The target is the transcription factor Pcc1 from a Candidatus Aenigmatarchaeota archaeon.

Target sequence: MHEATLILKCSRPELVKQSLEPDIKNDETVETVLNVKNDVLEIVIKSKKLNYLKAVINSYISTVNMLEEVDKIG

Starting antibody Fv, with each chain numbered sequentially: VH: DVQLQESGPSLVKPSQTLSLTCSVTGDSLSPPGVSWIRKFPGNRLEYMGYVDYGGSTYYNPSLKSRISITRDTSKNQYYLDLNSVTTEDTATYYCANYFETYWGQGTLVTVSA VL: DIVLTQSPATLSVTPGNSVSLSCRASQSVGYLVHWYQQKSHESPRLLIKAAELRLSGIPSRFSGSGSGTDFTLSINSVETEDFGMYFCQQGYQKPRTFGGGTKLEIK

The two are predicted to dock like this:
Amino acid sequence: MHEATLILKCSRPELVKQSLEPDIKNDETVETVLNVKNDVLEIVIKSKKLNYLKAVINSYISTVNMLEEVDKIG
Amino acid sequence: DVQLQESGPSLVKPSQTLSLTCSVTGDSLSPPGVSWIRKFPGNRLEYMGYVDYGGSTYYNPSLKSRISITRDTSKNQYYLDLNSVTTEDTATYYCANYFETYWGQGTLVTVSA
Amino acid sequence: DIVLTQSPATLSVTPGNSVSLSCRASQSVGYLVHWYQQKSHESPRLLIKAAELRLSGIPSRFSGSGSGTDFTLSINSVETEDFGMYFCQQGYQKPRTFGGGTKLEIK
């Protein structure tokens, strides 16, 4: 079982978590858990397949980046 | 980042199977899943279903006996099959990534005798 | 299925004025309403996720609010590029469902 932990700074991490959780699938092939601490969204992803782990990581990073770019200094 | 493109026939006869392909490209890896959504004439949108990278599916109950969503991860392609179509299945069909932040351009499929 | 009712069906506005678009759910969906814009001959574009999270690249004149059953998309000082269709979607319960849309058009 391969594992990755993403630590993402978010201005509104609880709302971001709520927006993503309904679409999370936890089954025998993949497990994703979202946790919030302070201004950090923690995403723990476990997968039996490394290529699937990479795809899920990229999807979460891309999506969270889109949700947080409104706060960037432009 | 991610680009999605629908392809397939633009015209299908009643009672046949509508088959569409979603090709995913860009400089990122395959998405963890793809959704199919359709827009009917008159602007009504319907979520059709989803397949994840591992092959697990969800189908809208309104379509469950007629719909099949599959994928070929080696080709970064995702497939929609809708059986026994009628003129009421005329719509623009979209594929979208896991969180629906990227959508394809859509492909109009007309079901006509 | 959860029904989303959007009102008004058509909203005519002079550029520079502000508008609010309504989405009402048939049961509570928490904060899980998403707003899309669709212009003619384009695919839907996600504007707001989870009632109030504006996506990167969406102008600050767009904002969302609401929870439970009543949700609002506000556009402050409408620009000519904003005309088109607006859809809400709930992500609370499967199947995910969409509202019937509001057409924003020039007055």

Every structure and outcome described here came from computational prediction, and none was measured.

The first candidate, heavy D52Q in CDR-H2, was predicted to strengthen binding. The aspartate had sat close to the target's D27, one negative charge beside another. Glutamine removed that likely repulsion, lay against target K25 and hydrogen-bonded to its backbone. Elsewhere, light K49 gained a salt bridge to target D23 and a hydrogen bond to the backbone of target S19. This design became the current lead.

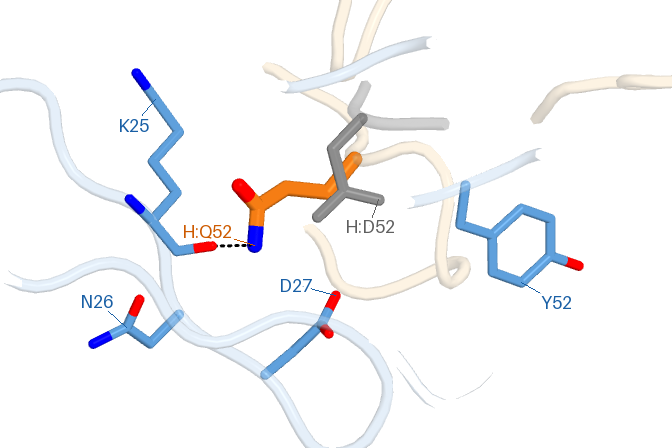
Heavy D52Q is shown near target K25, N26 and D27, with the old side chain gray, the new one orange and the target's residues blue. Each close-up shows one of several predicted models, with close polar atoms joined by dashes; the text follows the consensus of the predictions, so the two can differ.

Heavy Y102S with light L32R and L55D scored far below the current lead. Heavy Y102 had rested on target M66, light L32 on target P22, and light L55 on target M66 and L67. The candidate could not be placed reliably, so its new contacts were unknown. Putting polar or charged groups against these greasy surfaces was a plausible cause.

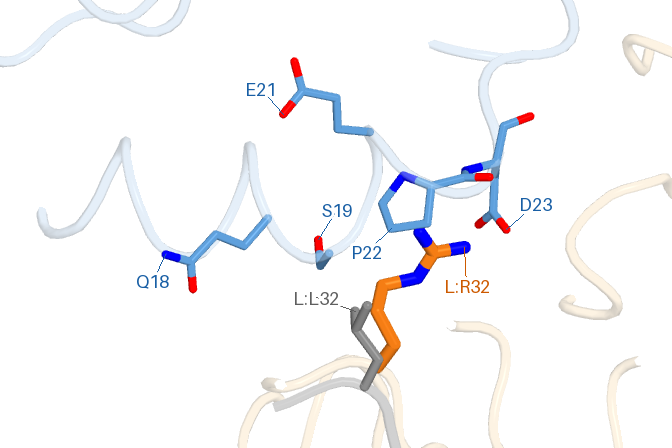
Light L32R, laid onto the earlier design's pose, is shown with target Q18, S19, E21, P22 and D23.

Combining heavy L29F and Y53R with light R54D was predicted to weaken binding, and left the docking uncertain. Heavy L29 had touched target K54, and heavy Y53 had leaned on target Y52. Light R54 had made a salt bridge and a backbone hydrogen bond with target E68. An aspartate there would face a like charge, though losing the aromatic pairing could have mattered as much.

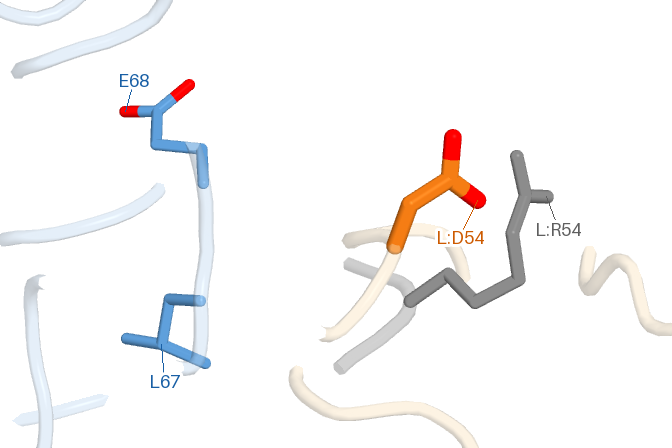
Light R54D is shown beside target L67 and E68.

With heavy S56K and light K49S, the candidate fell far below the current lead and had no dependable pose. Heavy S56 had only grazed target D27, whereas light K49, a framework residue, had engaged both S19 and D23 on the target. Serine is uncharged and cannot replace that salt bridge, which made the light swap the likelier culprit.

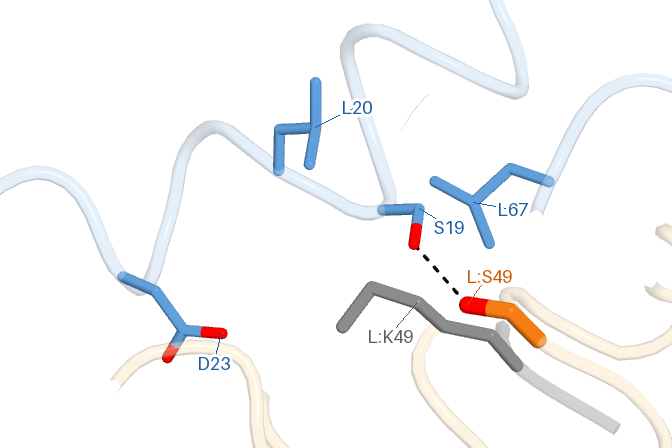
Light K49S is shown among target S19, L20, D23 and L67.

Light L55F and S56D, neighbours in CDR-L2, together scored below the current lead. The phenylalanine covered target M66 and L67 as the leucine had. The aspartate kept the backbone hydrogen bond to target M66, but lost the serine's bond to target D71 and brought a negative charge near target E68, a probable source of repulsion. Heavy T101 also slipped off target M66.

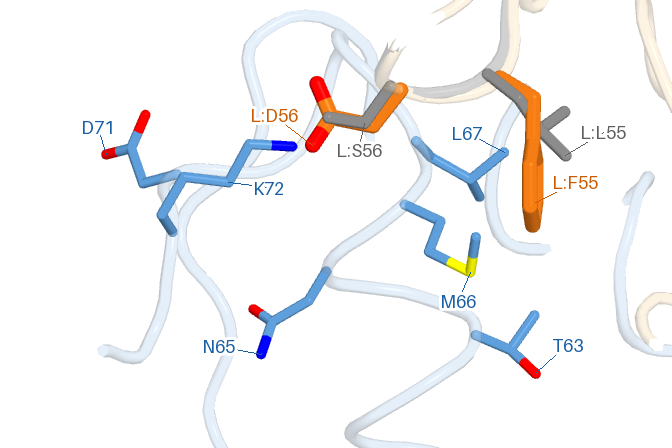
Light S56D and L55F are shown with target T63, N65, M66, L67, D71 and K72.

Heavy Y102F, in CDR-H3, left predicted binding about the same. Either ring lay against target M66, suggesting that the tyrosine hydroxyl added little. The current lead kept its tyrosine.

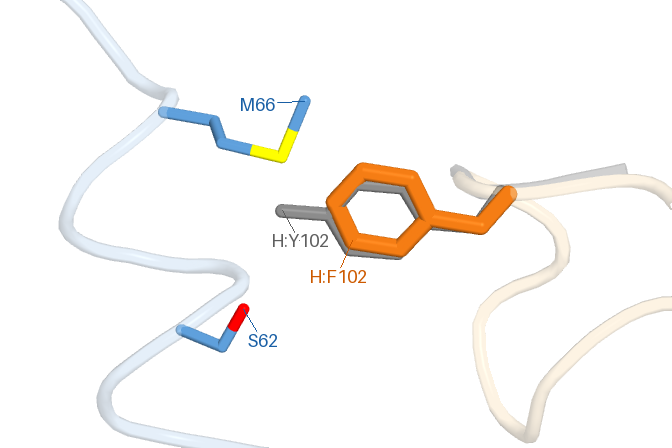
Heavy Y102F is shown next to target S62 and M66.

The pair heavy L29T and light L55I scored level with the current lead and was not kept. Threonine preserved the contact with target K54 and added a hydrogen bond to target N58. Isoleucine held target M66 but no longer reached L67, and light K49 lost its bond to the backbone of target S19. These gains and losses may have cancelled.

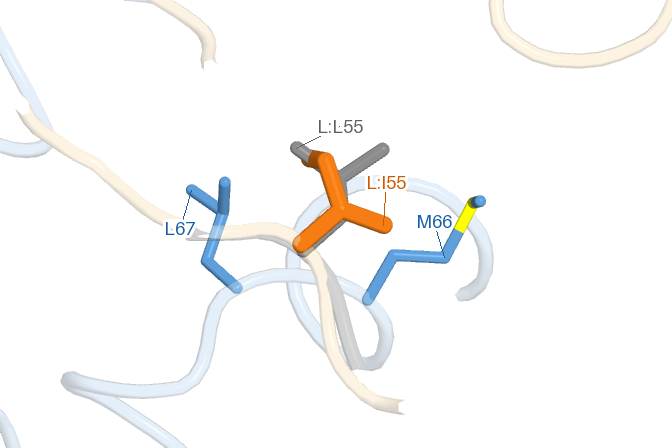
Light L55I is shown with target M66 and L67.

Weaker binding was predicted for heavy Q52D with heavy S56D, a candidate whose placement was unreliable. It gave up the glutamine that had bonded to the backbone of target K25 and put both aspartates in the part of CDR-H2 facing target D27. That fitted the earlier sign that acid was unwelcome beside this target loop.

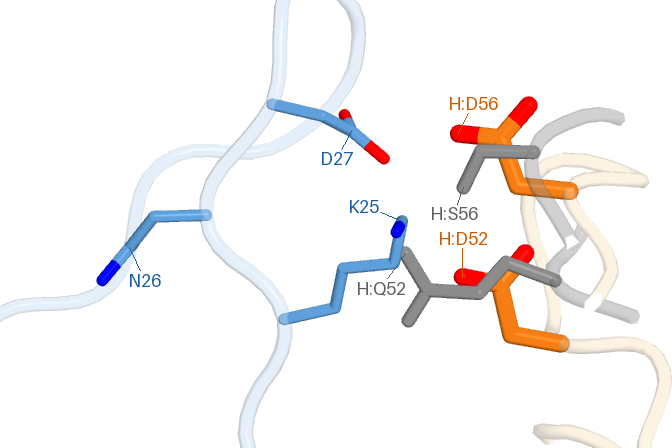
Heavy Q52D and S56D are shown near target K25, N26 and D27.

Light L32M and L53F came in below the current lead. The methionine extended from target P22 to Q18 and S19. The phenylalanine kept target L15 and V16 and traded E69 for S19 and L67, while heavy L29 picked up target N58. The interface had broadened, so the contacts did not explain the drop.

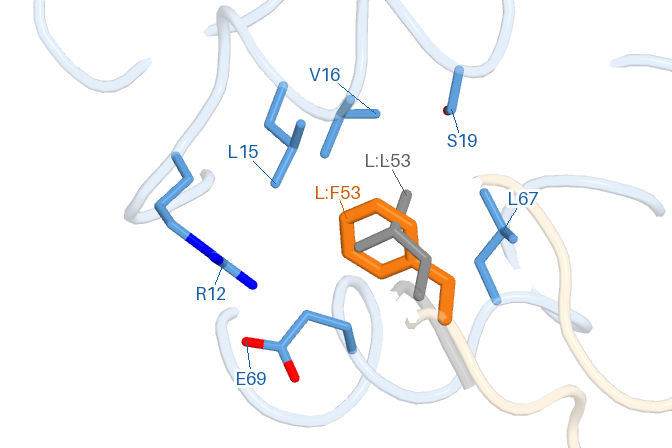
Light L53F is shown with target R12, L15, V16, S19, L67 and E69.

Heavy F99G with light S56E was predicted to weaken binding. Heavy F99, in CDR-H3, had nestled among target L20, D23, S59, Y60 and T63, and glycine made no lasting contact in its place. Heavy P32 lost target V56, and heavy Y50 and Q52 lost interactions with target K25. The glutamate kept the backbone bond to target M66 and exchanged a hydrogen bond to target D71 for a salt bridge to K72, while light Y31 gained target L15. Those gains apparently could not pay for the missing ring.

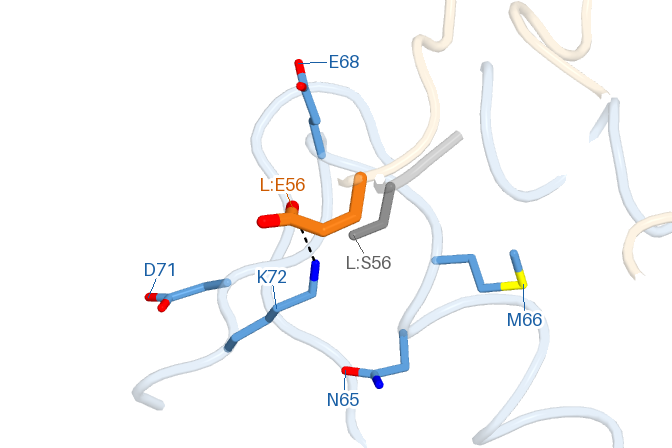
Light S56E is shown with target N65, M66, E68, D71 and K72.

A candidate carrying heavy Y50W with light K49G and L53Y scored far below the current lead and could not be docked with confidence. Heavy Y50 had lain along target K25, and light L53 against target L15, V16 and E69. Larger rings may have crowded those sites, and glycine removed the lysine that paired with target D23. This was another steep fall involving light K49, again alongside other swaps.

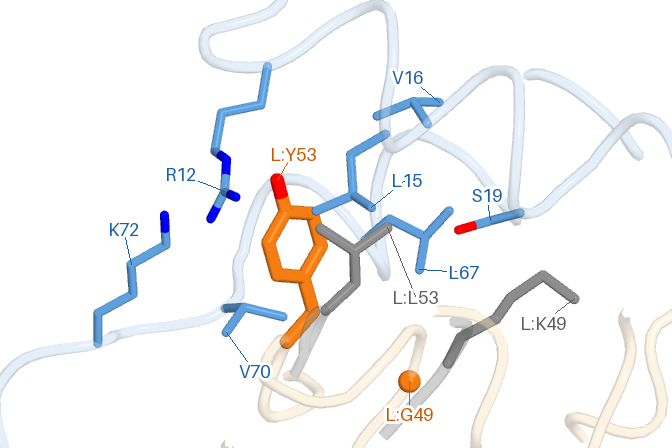
Light L53Y and K49G are shown with target R12, L15, V16, S19, L67, V70 and K72.

Heavy L29G and light Y31R, one in each CDR1, scored above the current lead and replaced it. The tyrosine had only brushed target Q18, while the arginine lay against target L15, presumably using its long aliphatic stem. Glycine gave up the contact with target K54, but the backbone of neighbouring heavy S28 gained a hydrogen bond to target N58, perhaps because the loop could now bend more freely. Either swap could have supplied the gain.

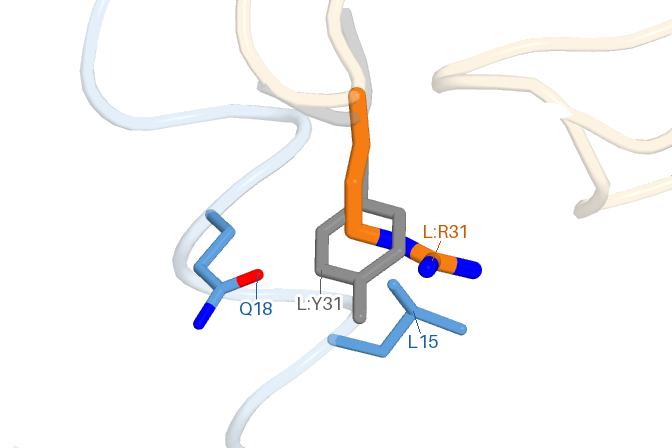
Light Y31R is shown near target L15 and Q18.

Light L53V, L55F and S56G together were predicted to weaken binding greatly. In the current lead, these CDR-L2 positions had touched target L15, L67 and M66 respectively. No trustworthy pose emerged to show which interaction had suffered.

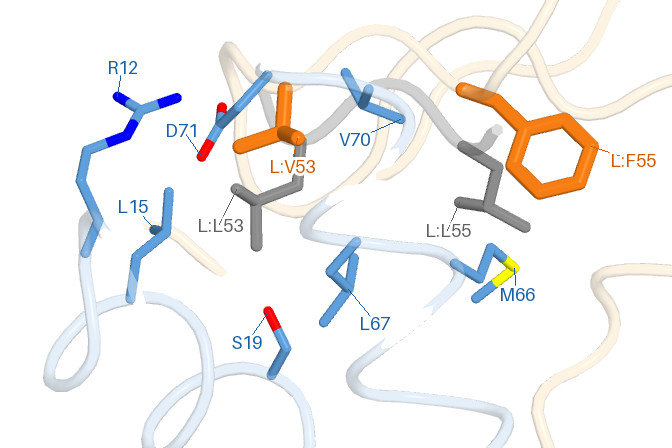
Light L53V and L55F are shown with target R12, L15, S19, M66, L67, V70 and D71.

Pairing the same light L55F and S56G with heavy P31L was predicted to strengthen binding, and this candidate became the current lead. The phenylalanine settled on target M66 where the leucine had touched L67, and heavy T101 came away from target M66. Glycine kept the backbone hydrogen bond to that methionine, which needs no side chain. Heavy L31, like the proline, only skimmed target A55, so its contribution was unclear. The contrast with the previous candidate cast suspicion on light L53V.

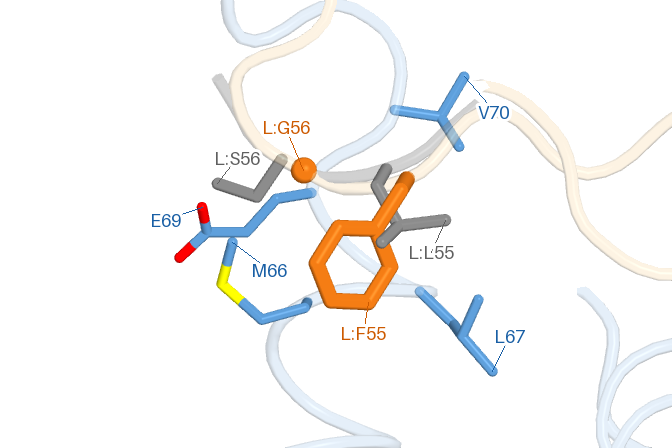
Light S56G and L55F are shown with target M66, L67, E69 and V70.

Heavy T101I with light L53V scored far below the current lead. The isoleucine reached target T63 where threonine had made no consistent contact, the valine kept target L15 and added S19, and light F55 gained target L67. Nothing in those contacts accounted for the fall. Light L53V had now appeared in two large losses, however, hinting that a short, β-branched side chain fitted poorly there.

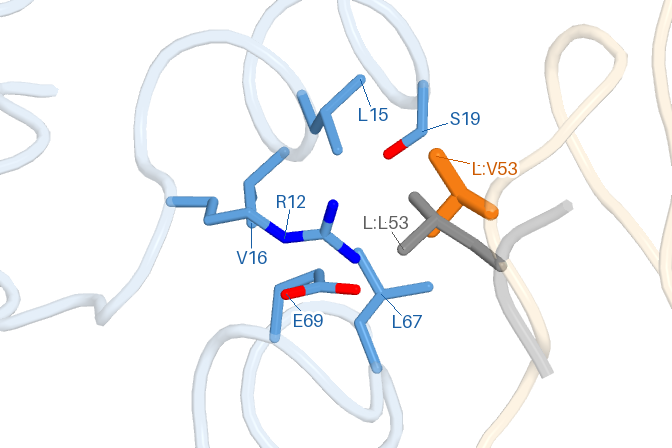
Light L53V is shown with target R12, L15, V16, S19, L67 and E69.

Much weaker binding was predicted for heavy G54S and Y98R with light A50V. The serine gained a hydrogen bond to target D27 and contact with target Y52, and the valine spread from target S19 to L15 and Q18. Heavy Y98 had hydrogen-bonded to the backbone of target K25. Arginine bonded to the backbone of target D23 instead and put its positive charge beside that lysine, the most visible liability, though it was not tested alone.

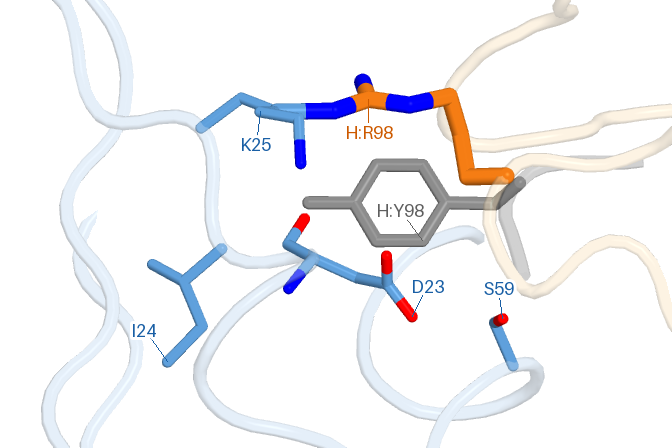
Heavy Y98R is shown with target D23, I24, K25 and S59.

The best design overall carried heavy L29G, P31L and D52Q with light Y31R, L55F and S56G. It scored far above the starting antibody, and its interface was predicted with confidence.

Final sequence: VH: DVQLQESGPSLVKPSQTLSLTCSVTGDSGSLPGVSWIRKFPGNRLEYMGYVQYGGSTYYNPSLKSRISITRDTSKNQYYLDLNSVTTEDTATYYCANYFETYWGQGTLVTVSA VL: DIVLTQSPATLSVTPGNSVSLSCRASQSVGRLVHWYQQKSHESPRLLIKAAELRFGGIPSRFSGSGSGTDFTLSINSVETEDFGMYFCQQGYQKPRTFGGGTKLEIK

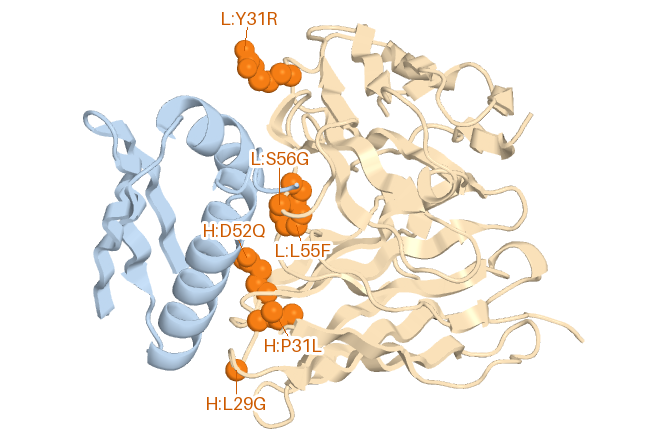
The whole final complex is shown with the target pale blue, the binder pale orange and the side chains that differ from the start as orange spheres.

For this target, the predictions favored nonpolar side chains against the helices: an aromatic ring at heavy 99 among target L20, Y60 and T63, leucine at light 53 against target L15, and a hydrophobic residue at light 55 on target M66. Light L32 on target P22, heavy P32 on target V56 and heavy Y53 on target Y52 completed that surface. Target D23 was met by positive charges from light K49 and R96. The target loop around K25 and D27 suited neutral hydrogen-bonding partners, namely heavy Q52, S56 and Y98, while light 56 could hold target M66 through its backbone alone.

The predictions argued against acids near target D27 or E68, a positive charge beside target K25, stripping the side chain from heavy F99 or light K49, and replacing light L53 with valine or an aromatic residue. Only the preference for glutamine over aspartate at heavy 52 and the tolerance of phenylalanine at heavy 102 came from single swaps; the rest was inferred from combinations and modelled contacts.